Reading the mutations in a minibinder for toxin RelE

The target is toxin RelE from Nevskia soli.

Target sequence: MRCLFAARAEADLEEIGDYIAEDNPARAKSFIIELRERCKHIADMPRAYPLRPEIAPDIRTVATGNYVIFYSVHADHVLIERIAHGARNVEDMF

Starting minibinder: SSGNLTEEDREELEEFAENMDFLAEELAELAEEIRELKKSGESSEDAVFEFKHDVEAFEYSLEEYKEILSK

Computed backbone of the complex, before any changes:
Amino acid sequence: MRCLFAARAEADLEEIGDYIAEDNPARAKSFIIELRERCKHIADMPRAYPLRPEIAPDIRTVATGNYVIFYSVHADHVLIERIAHGARNVEDMF
Amino acid sequence: SSGNLTEEDREELEEFAENMDFLAEELAELAEEIRELKKSGESSEDAVFEFKHDVEAFEYSLEEYKEILSK
Repeated sequence: MRCLFAARAEADLEEIGDYIAEDNPARAKSFIIELRERCKHIADMPRAYPLRPEIAPDIRTVATGNYVIFYSVHADHVLIERIAHGARNVEDMF
Repeated sequence: SSGNLTEEDREELEEFAENMDFLAEELAELAEEIRELKKSGESSEDAVFEFKHDVEAFEYSLEEYKEILSK
């Protein structure tokens, strides 16, 4: 299945990378690569992770480090909707 | 009953089995990482967070697998 990133998820990735790069530019680059690779693996097993209906209908979550990837499954692709730190309040994200 | 499994049901069983295999390997790697971090005195918070999420995902795949078998 294809993996697509919503515009907001791309902005989230940029914000995460910028935040980490403030103190560790090399780690920021490597961690963004790790996040993108995890997102690609989601498309290989799209229904592998639980639905989180308390967050939003059809949203599923996957963790990488202390960050959470929020995604939805569509007929021919997975959509990465948001990526956020695990401590972040998710109520206003959807 | 399990005698009514469709081809789609069998494909889903394989998918959830593959996911459980993947997660079991991930969980073993995370458990080793957590042990090493605790020995070195470094923070294991990130690995523990991911581990707990992967446990939850494993349990989800197991429940889906069991539900299909009960058809």

All structures and binding effects described here are predicted by computer, not measured.

Q: What does A57P do in the binder's second helix?

A: It is predicted to destabilize the complex severely. Ala57 rests against the target's Tyr49, whereas the mutant has no reliable placement. Proline lacks a backbone NH and probably distorts the helix. The starting design remains the parent, the design on which the next mutant is built.

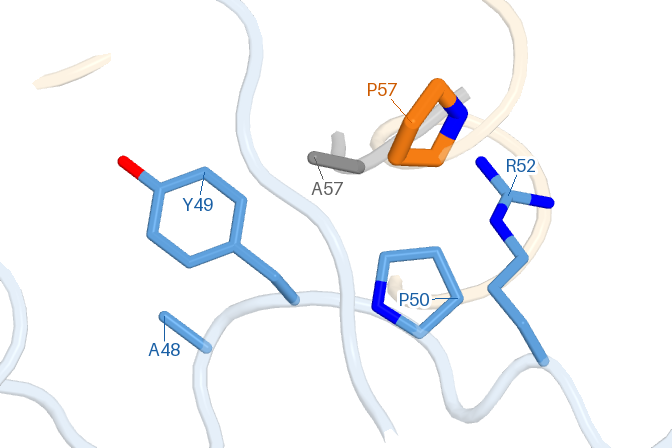
A57P overlaid on the parent's pose near target Ala48, Tyr49, Pro50 and Arg52, with the old side chain gray, the new one orange and target residues blue. The close-ups each come from a single predicted structure, whose polar contacts are dashed; the text follows the consensus of the predictions, so the two can differ.

Q: How does S61I fare, one turn further along?

A: The predicted effect is negative. Ser61 hydrogen-bonds to the backbone of target Ala48. Isoleucine may be too bulky so near that loop, although the mutant's pose is too uncertain to tell.

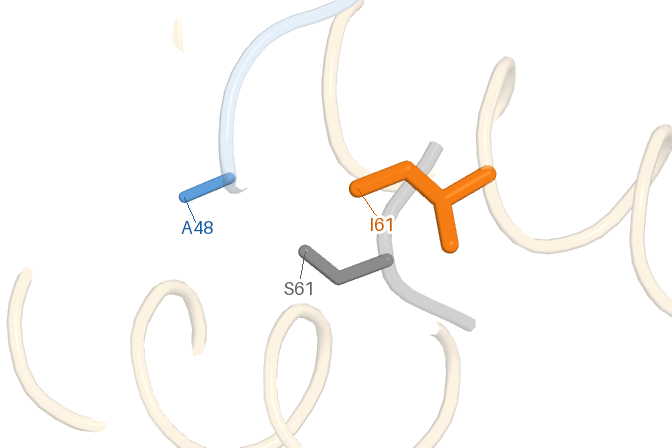
S61I beside target Ala48.

Q: What about N19V in the first helix?

A: It is predicted to weaken binding. Valine touches target Met45 and Ala48 as Asn19 does, but drops the hydrogen bond to the Ala48 backbone. The binder's Asp54 and Tyr60 also lose polar links to target Arg38 and Arg60, respectively. The short, branched side chain may seat the helices less well.

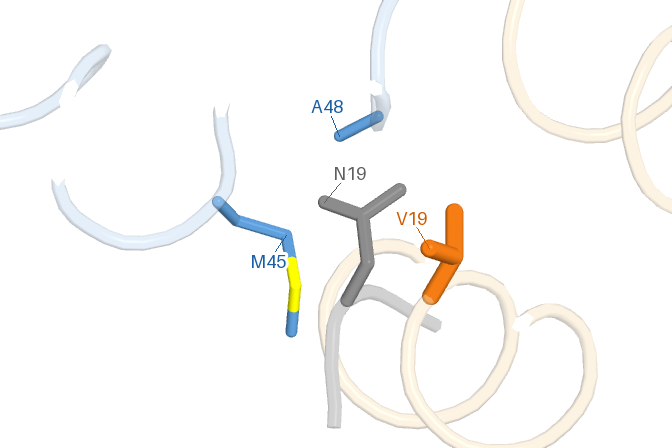
N19V with target Met45 and Ala48.

Q: What follows from D46Q in the second helix?

A: This mutant is inferior by the score. Asp46 lies against target Gly65 and hydrogen-bonds to Asn66. With glutamine no dependable pose emerges, leaving the cause open.

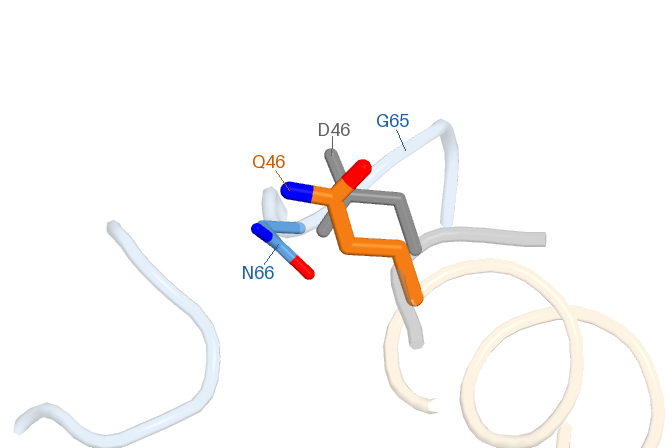
D46Q near target Gly65 and Asn66.

Q: And E50D, which shortens a side chain on the same helix?

A: It is predicted to diminish binding. Glu50 forms a salt bridge with target Arg38 and a hydrogen bond to the Gly65 backbone. Aspartate keeps the charge but may lack the reach; its placement is uncertain.

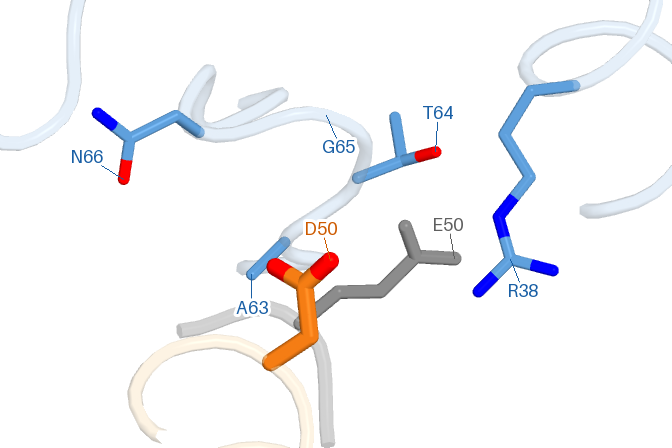
E50D with target Arg38 and Ala63 through Asn66.

Q: What if the mutation is E50Q instead?

A: The predicted effect is positive. Glutamine gives up the salt bridge, keeps the bond to target Gly65, and settles against Ala63, Thr64 and Gly65. Elsewhere, binder Asn19 gains a hydrogen bond to target Tyr49, and binder Phe22 shifts from Met45 toward Arg38. A neutral amide of the same length seems to suit this spot better than an acid. E50Q joins the parent.

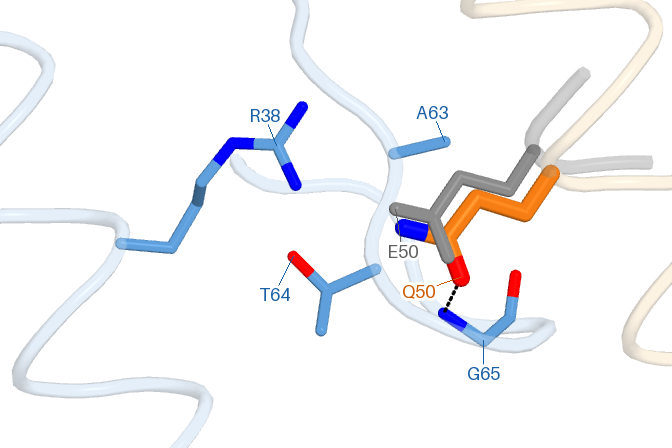
E50Q with target Arg38, Ala63, Thr64 and Gly65.

Q: On this new parent, what does D46H do?

A: It is predicted to strengthen binding and is carried forward. Histidine trades aspartate's hydrogen bond with target Asn66 for contact with Gly65, which binder Gln50 no longer lies against. Its flat ring may fit well over the exposed glycine backbone.

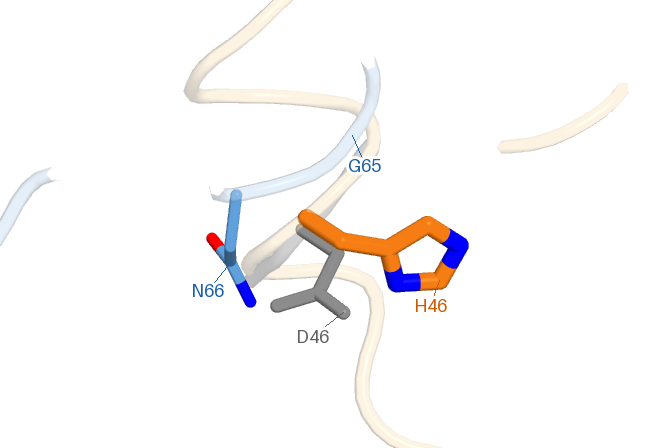
D46H near target Gly65 and Asn66.

Q: How does E12L in the first helix compare?

A: It is superior by the score and enters the parent. Glu12 has no lasting contact with the target, while leucine lies against Arg47. Binder Glu8 and Glu15 form salt bridges to that arginine in this mutant, and Glu15 gains contact with target Pro46. Leucine plausibly supports the arginine's hydrocarbon stem while the acids meet its charged tip.

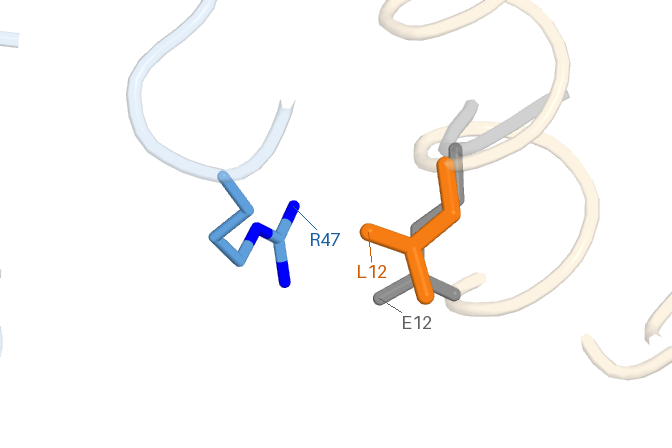
E12L beside target Arg47.

Q: What happens with E8L, one turn earlier?

A: The mutation is predicted to weaken binding greatly. Leucine cannot replace Glu8's salt bridge with target Arg47, and the model finds no trustworthy pose. This position appears to need its charge.

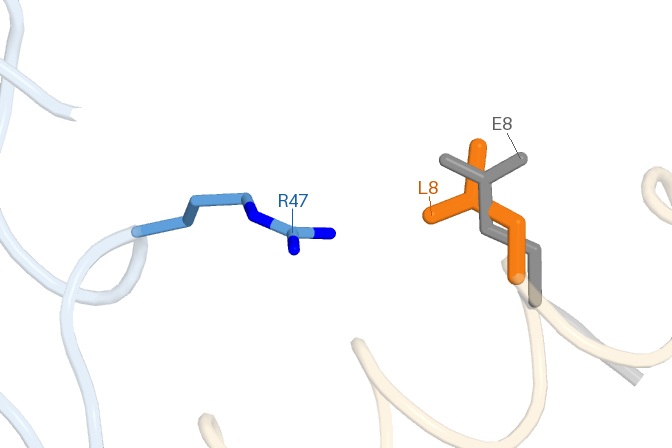
E8L beside target Arg47.

Q: What is the effect of E8D/F16L/S61A, spanning both helices?

A: Together they are predicted to stabilize the complex, and all are kept. Asp8 preserves the salt bridge to target Arg47, and Leu16 takes over Phe16's contact with Ala48. Ala61 loses serine's hydrogen bond and only grazes Ala48, while binder Glu18 gains contact with target Met45. Smaller side chains may allow a closer fit, but no single mutation can be credited.

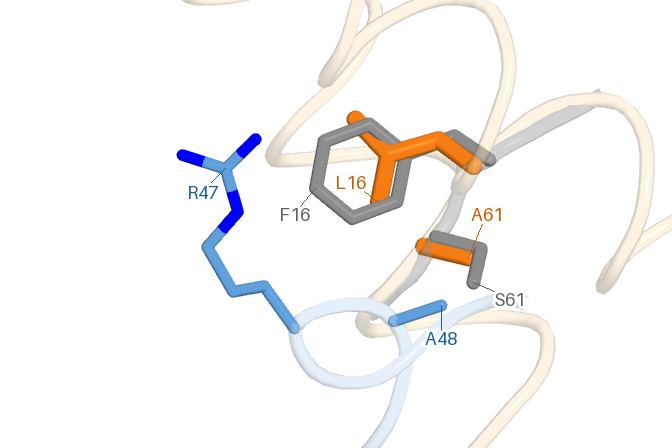
F16L/S61A near target Arg47 and Ala48.

Q: Back in the second helix, how does Q50L do?

A: The predicted effect is strongly negative. Leucine touches target Ala63 and Gly65 but loses glutamine's contact with Thr64 and its hydrogen bond to the Gly65 backbone. Binder His46 picks up hydrogen bonds to this loop, yet binder Phe49 leaves Ala63 and binder Glu26 loses its salt bridge to Arg38. Hydrophobic contact alone seems insufficient here.

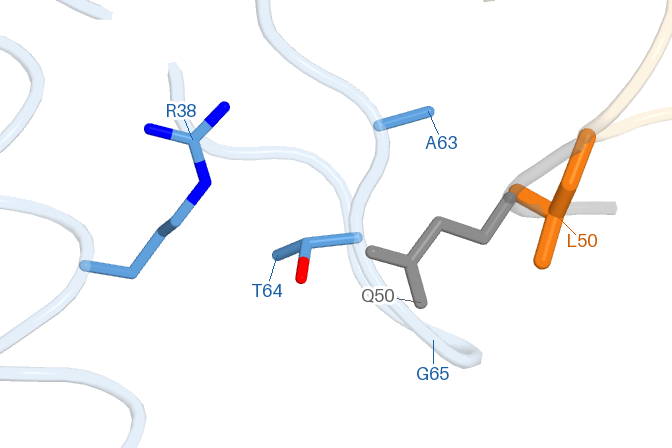
Q50L with target Arg38, Ala63, Thr64 and Gly65.

Q: And Q50T?

A: It is predicted to diminish binding. Threonine retains the hydrogen bond to target Gly65 but no longer lies against Ala63 and Thr64, and binder Asp54 loses its salt bridge to Arg38. Like aspartate, it is probably too short.

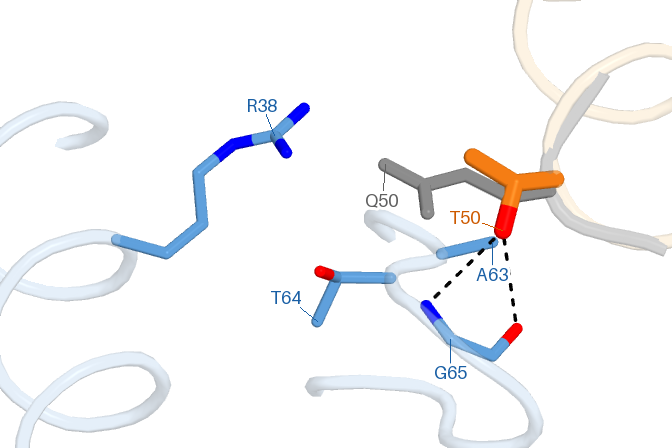
Q50T with target Arg38, Ala63, Thr64 and Gly65.

Q: What does E15Y do in the first helix?

A: This mutant is far inferior by the score. Glu15 touches target Met45 and Pro46 and holds Arg47 by both a salt bridge and a backbone hydrogen bond. A large, uncharged ring is unlikely to reproduce that arrangement, and the mutant cannot be placed with confidence.

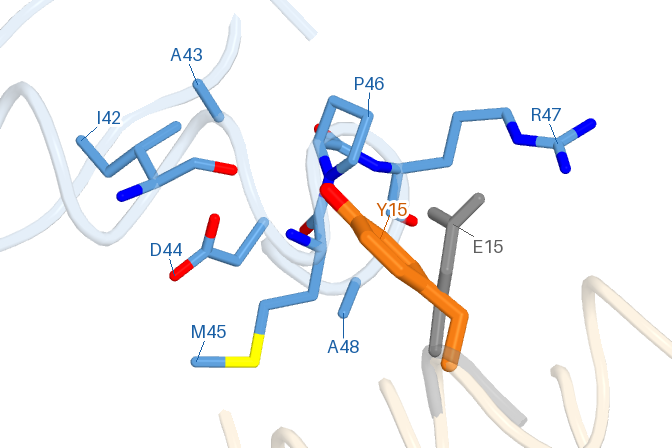
E15Y overlaid on the parent's pose beside target Ile42 through Ala48.

Q: How does F49K fare in the second helix?

A: It is predicted to destabilize the complex sharply. Phe49 covers target Ala63, Asn66, Val68 and Gly86, whereas lysine only hydrogen-bonds to Asn66. Binder Asn19, His46 and Gln50 lose contacts too. A flexible, charged chain is presumably a poor cover for this mostly nonpolar patch.

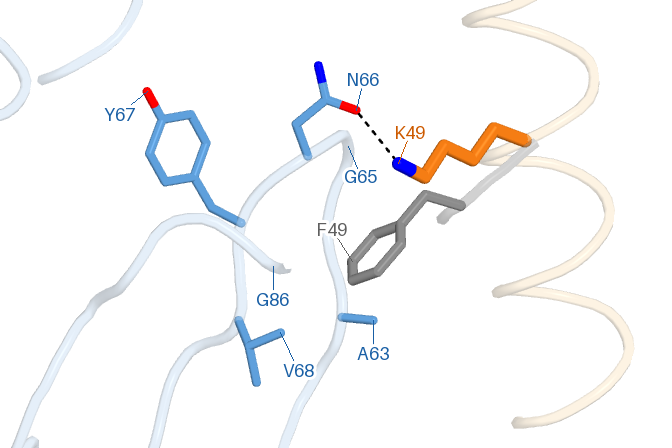
F49K with target Ala63, Asn66, Val68 and Gly86.

Q: What about Q50Y next door?

A: A large loss of binding is predicted. Tyrosine touches target Ala63, Gly65 and Asn66 and hydrogen-bonds to the backbone of the latter two. However, binder His46 loses Gly65, and binder Phe49 loses Ala63 and Asn66. The ring seems to gain its contacts by crowding out its neighbors.

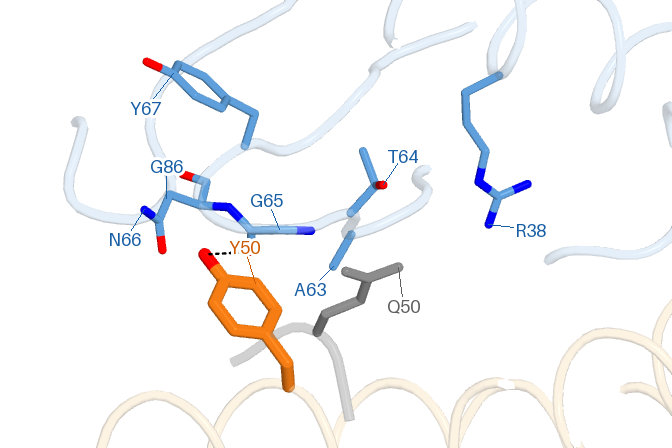
Q50Y with target Arg38, Ala63 through Tyr67, and Gly86.

Q: What comes of E18K, a charge reversal in the first helix?

A: Predicted binding is essentially unchanged, so the parent stays. Lysine lies against target Met45 just as glutamate does, suggesting that the contact relies on the stem of the side chain more than its charge.

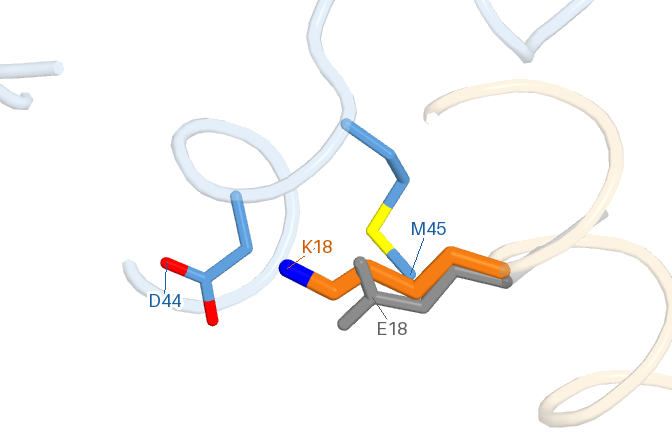
E18K near target Asp44 and Met45.

Q: How does L12A/F22M/E56T compare?

A: The combination is predicted to weaken binding drastically, and its pose is unreliable. In the parent, Leu12 supports target Arg47, Phe22 lies against Arg38, His41 and Met45, and Glu56 forms a salt bridge with Arg52. The mutations shrink the first, remove the ring of the second and neutralize the third, so the blame cannot be apportioned.

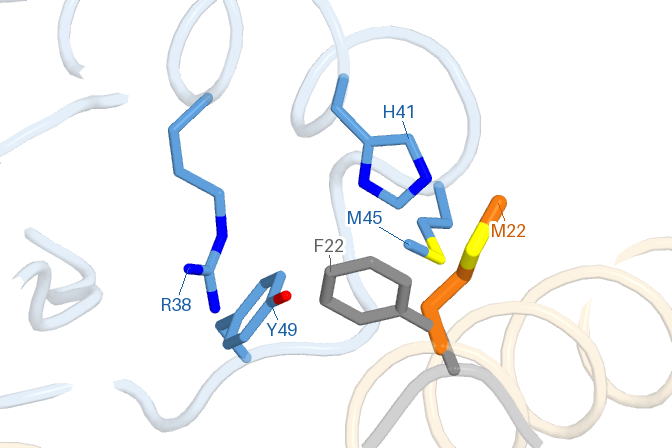
F22M overlaid on the parent's pose near target Arg38, His41, Met45 and Tyr49.

Q: What does N19L do in the first helix?

A: It is about level with the parent by the score and is not adopted. Leucine keeps contact with target Met45, Ala48 and Tyr49 without asparagine's hydrogen bonds to the latter two. Binder Glu15 gains packing against Arg47, while binder Tyr60 loses its links to Ala48 and Arg60, and binder Glu18 comes near the like-charged target Asp44. Those hydrogen bonds thus seem replaceable. Leucine may fill the space better than valine, though valine was tried on an earlier parent.

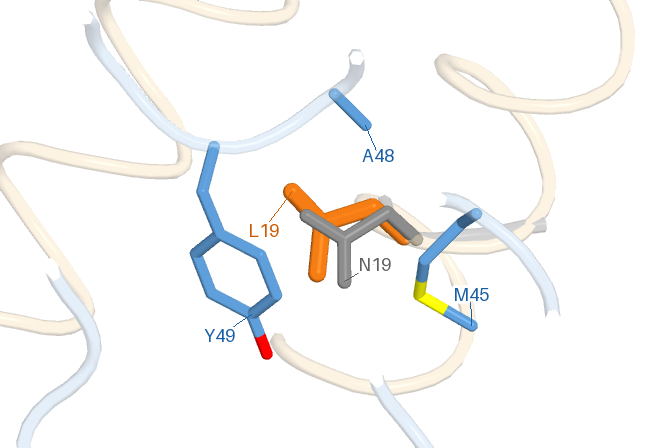
N19L with target Met45, Ala48 and Tyr49.

Q: And E18R on the same helix?

A: The predicted effect is neutral, and Glu18 stays. Arginine exchanges the contact with target Met45 for a hydrogen bond to the Asp44 backbone. As with lysine, charge here seems to matter little.

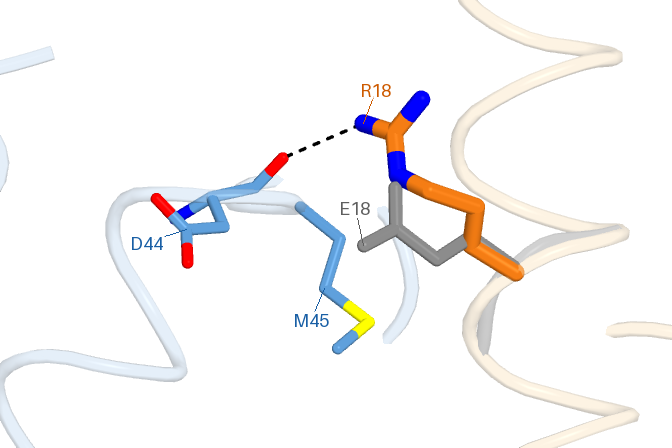
E18R near target Asp44 and Met45.

The best design overall carries E8D/E12L/F16L/D46H/E50Q/S61A. It is predicted to bind far more strongly than the starting design, with a confidently modelled interface.

Final minibinder: SSGNLTEDDRELLEELAENMDFLAEELAELAEEIRELKKSGESSEHAVFQFKHDVEAFEYALEEYKEILSK

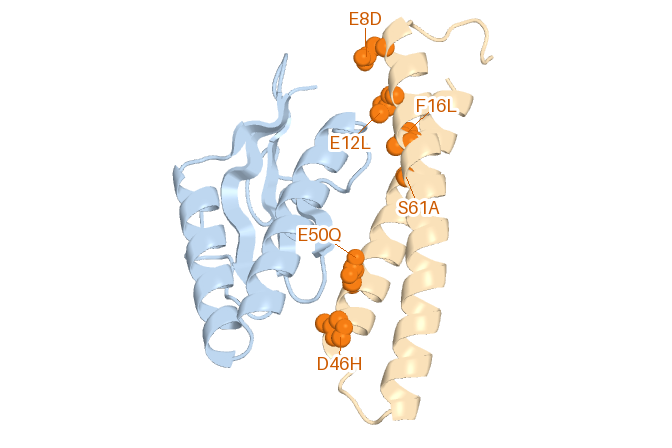
The final complex, with the target pale blue, the binder pale orange and side chains that differ from the start as orange spheres.

What this target wants, according to the predictions, is a binder that holds two of its regions. At the target loop from Met45 to Pro50, they favor acids at binder positions 8 and 15 for Arg47, with leucine at 12 beside it. Binder position 19 accepts asparagine or leucine, and 18 takes either charge. The best design also sets Leu16, Ala57 and Tyr60 against this loop, with a small residue at 61.

Around target Ala63 to Val68, the predictions favor histidine at binder position 46, a hydrophobic ring at 49, and glutamine at 50, which combines close packing with a backbone hydrogen bond. Binder Phe22, Glu26 and Asp54 meet target Arg38, and binder Glu56 meets Arg52, though none was tested alone.

The predictions argue against proline at binder position 57, isoleucine at 61, valine at 19 and glutamine at 46. They also disfavor replacing the acids at 8 and 15 with hydrophobic or aromatic residues, putting lysine at 49, or making 50 shorter, purely nonpolar or bulky.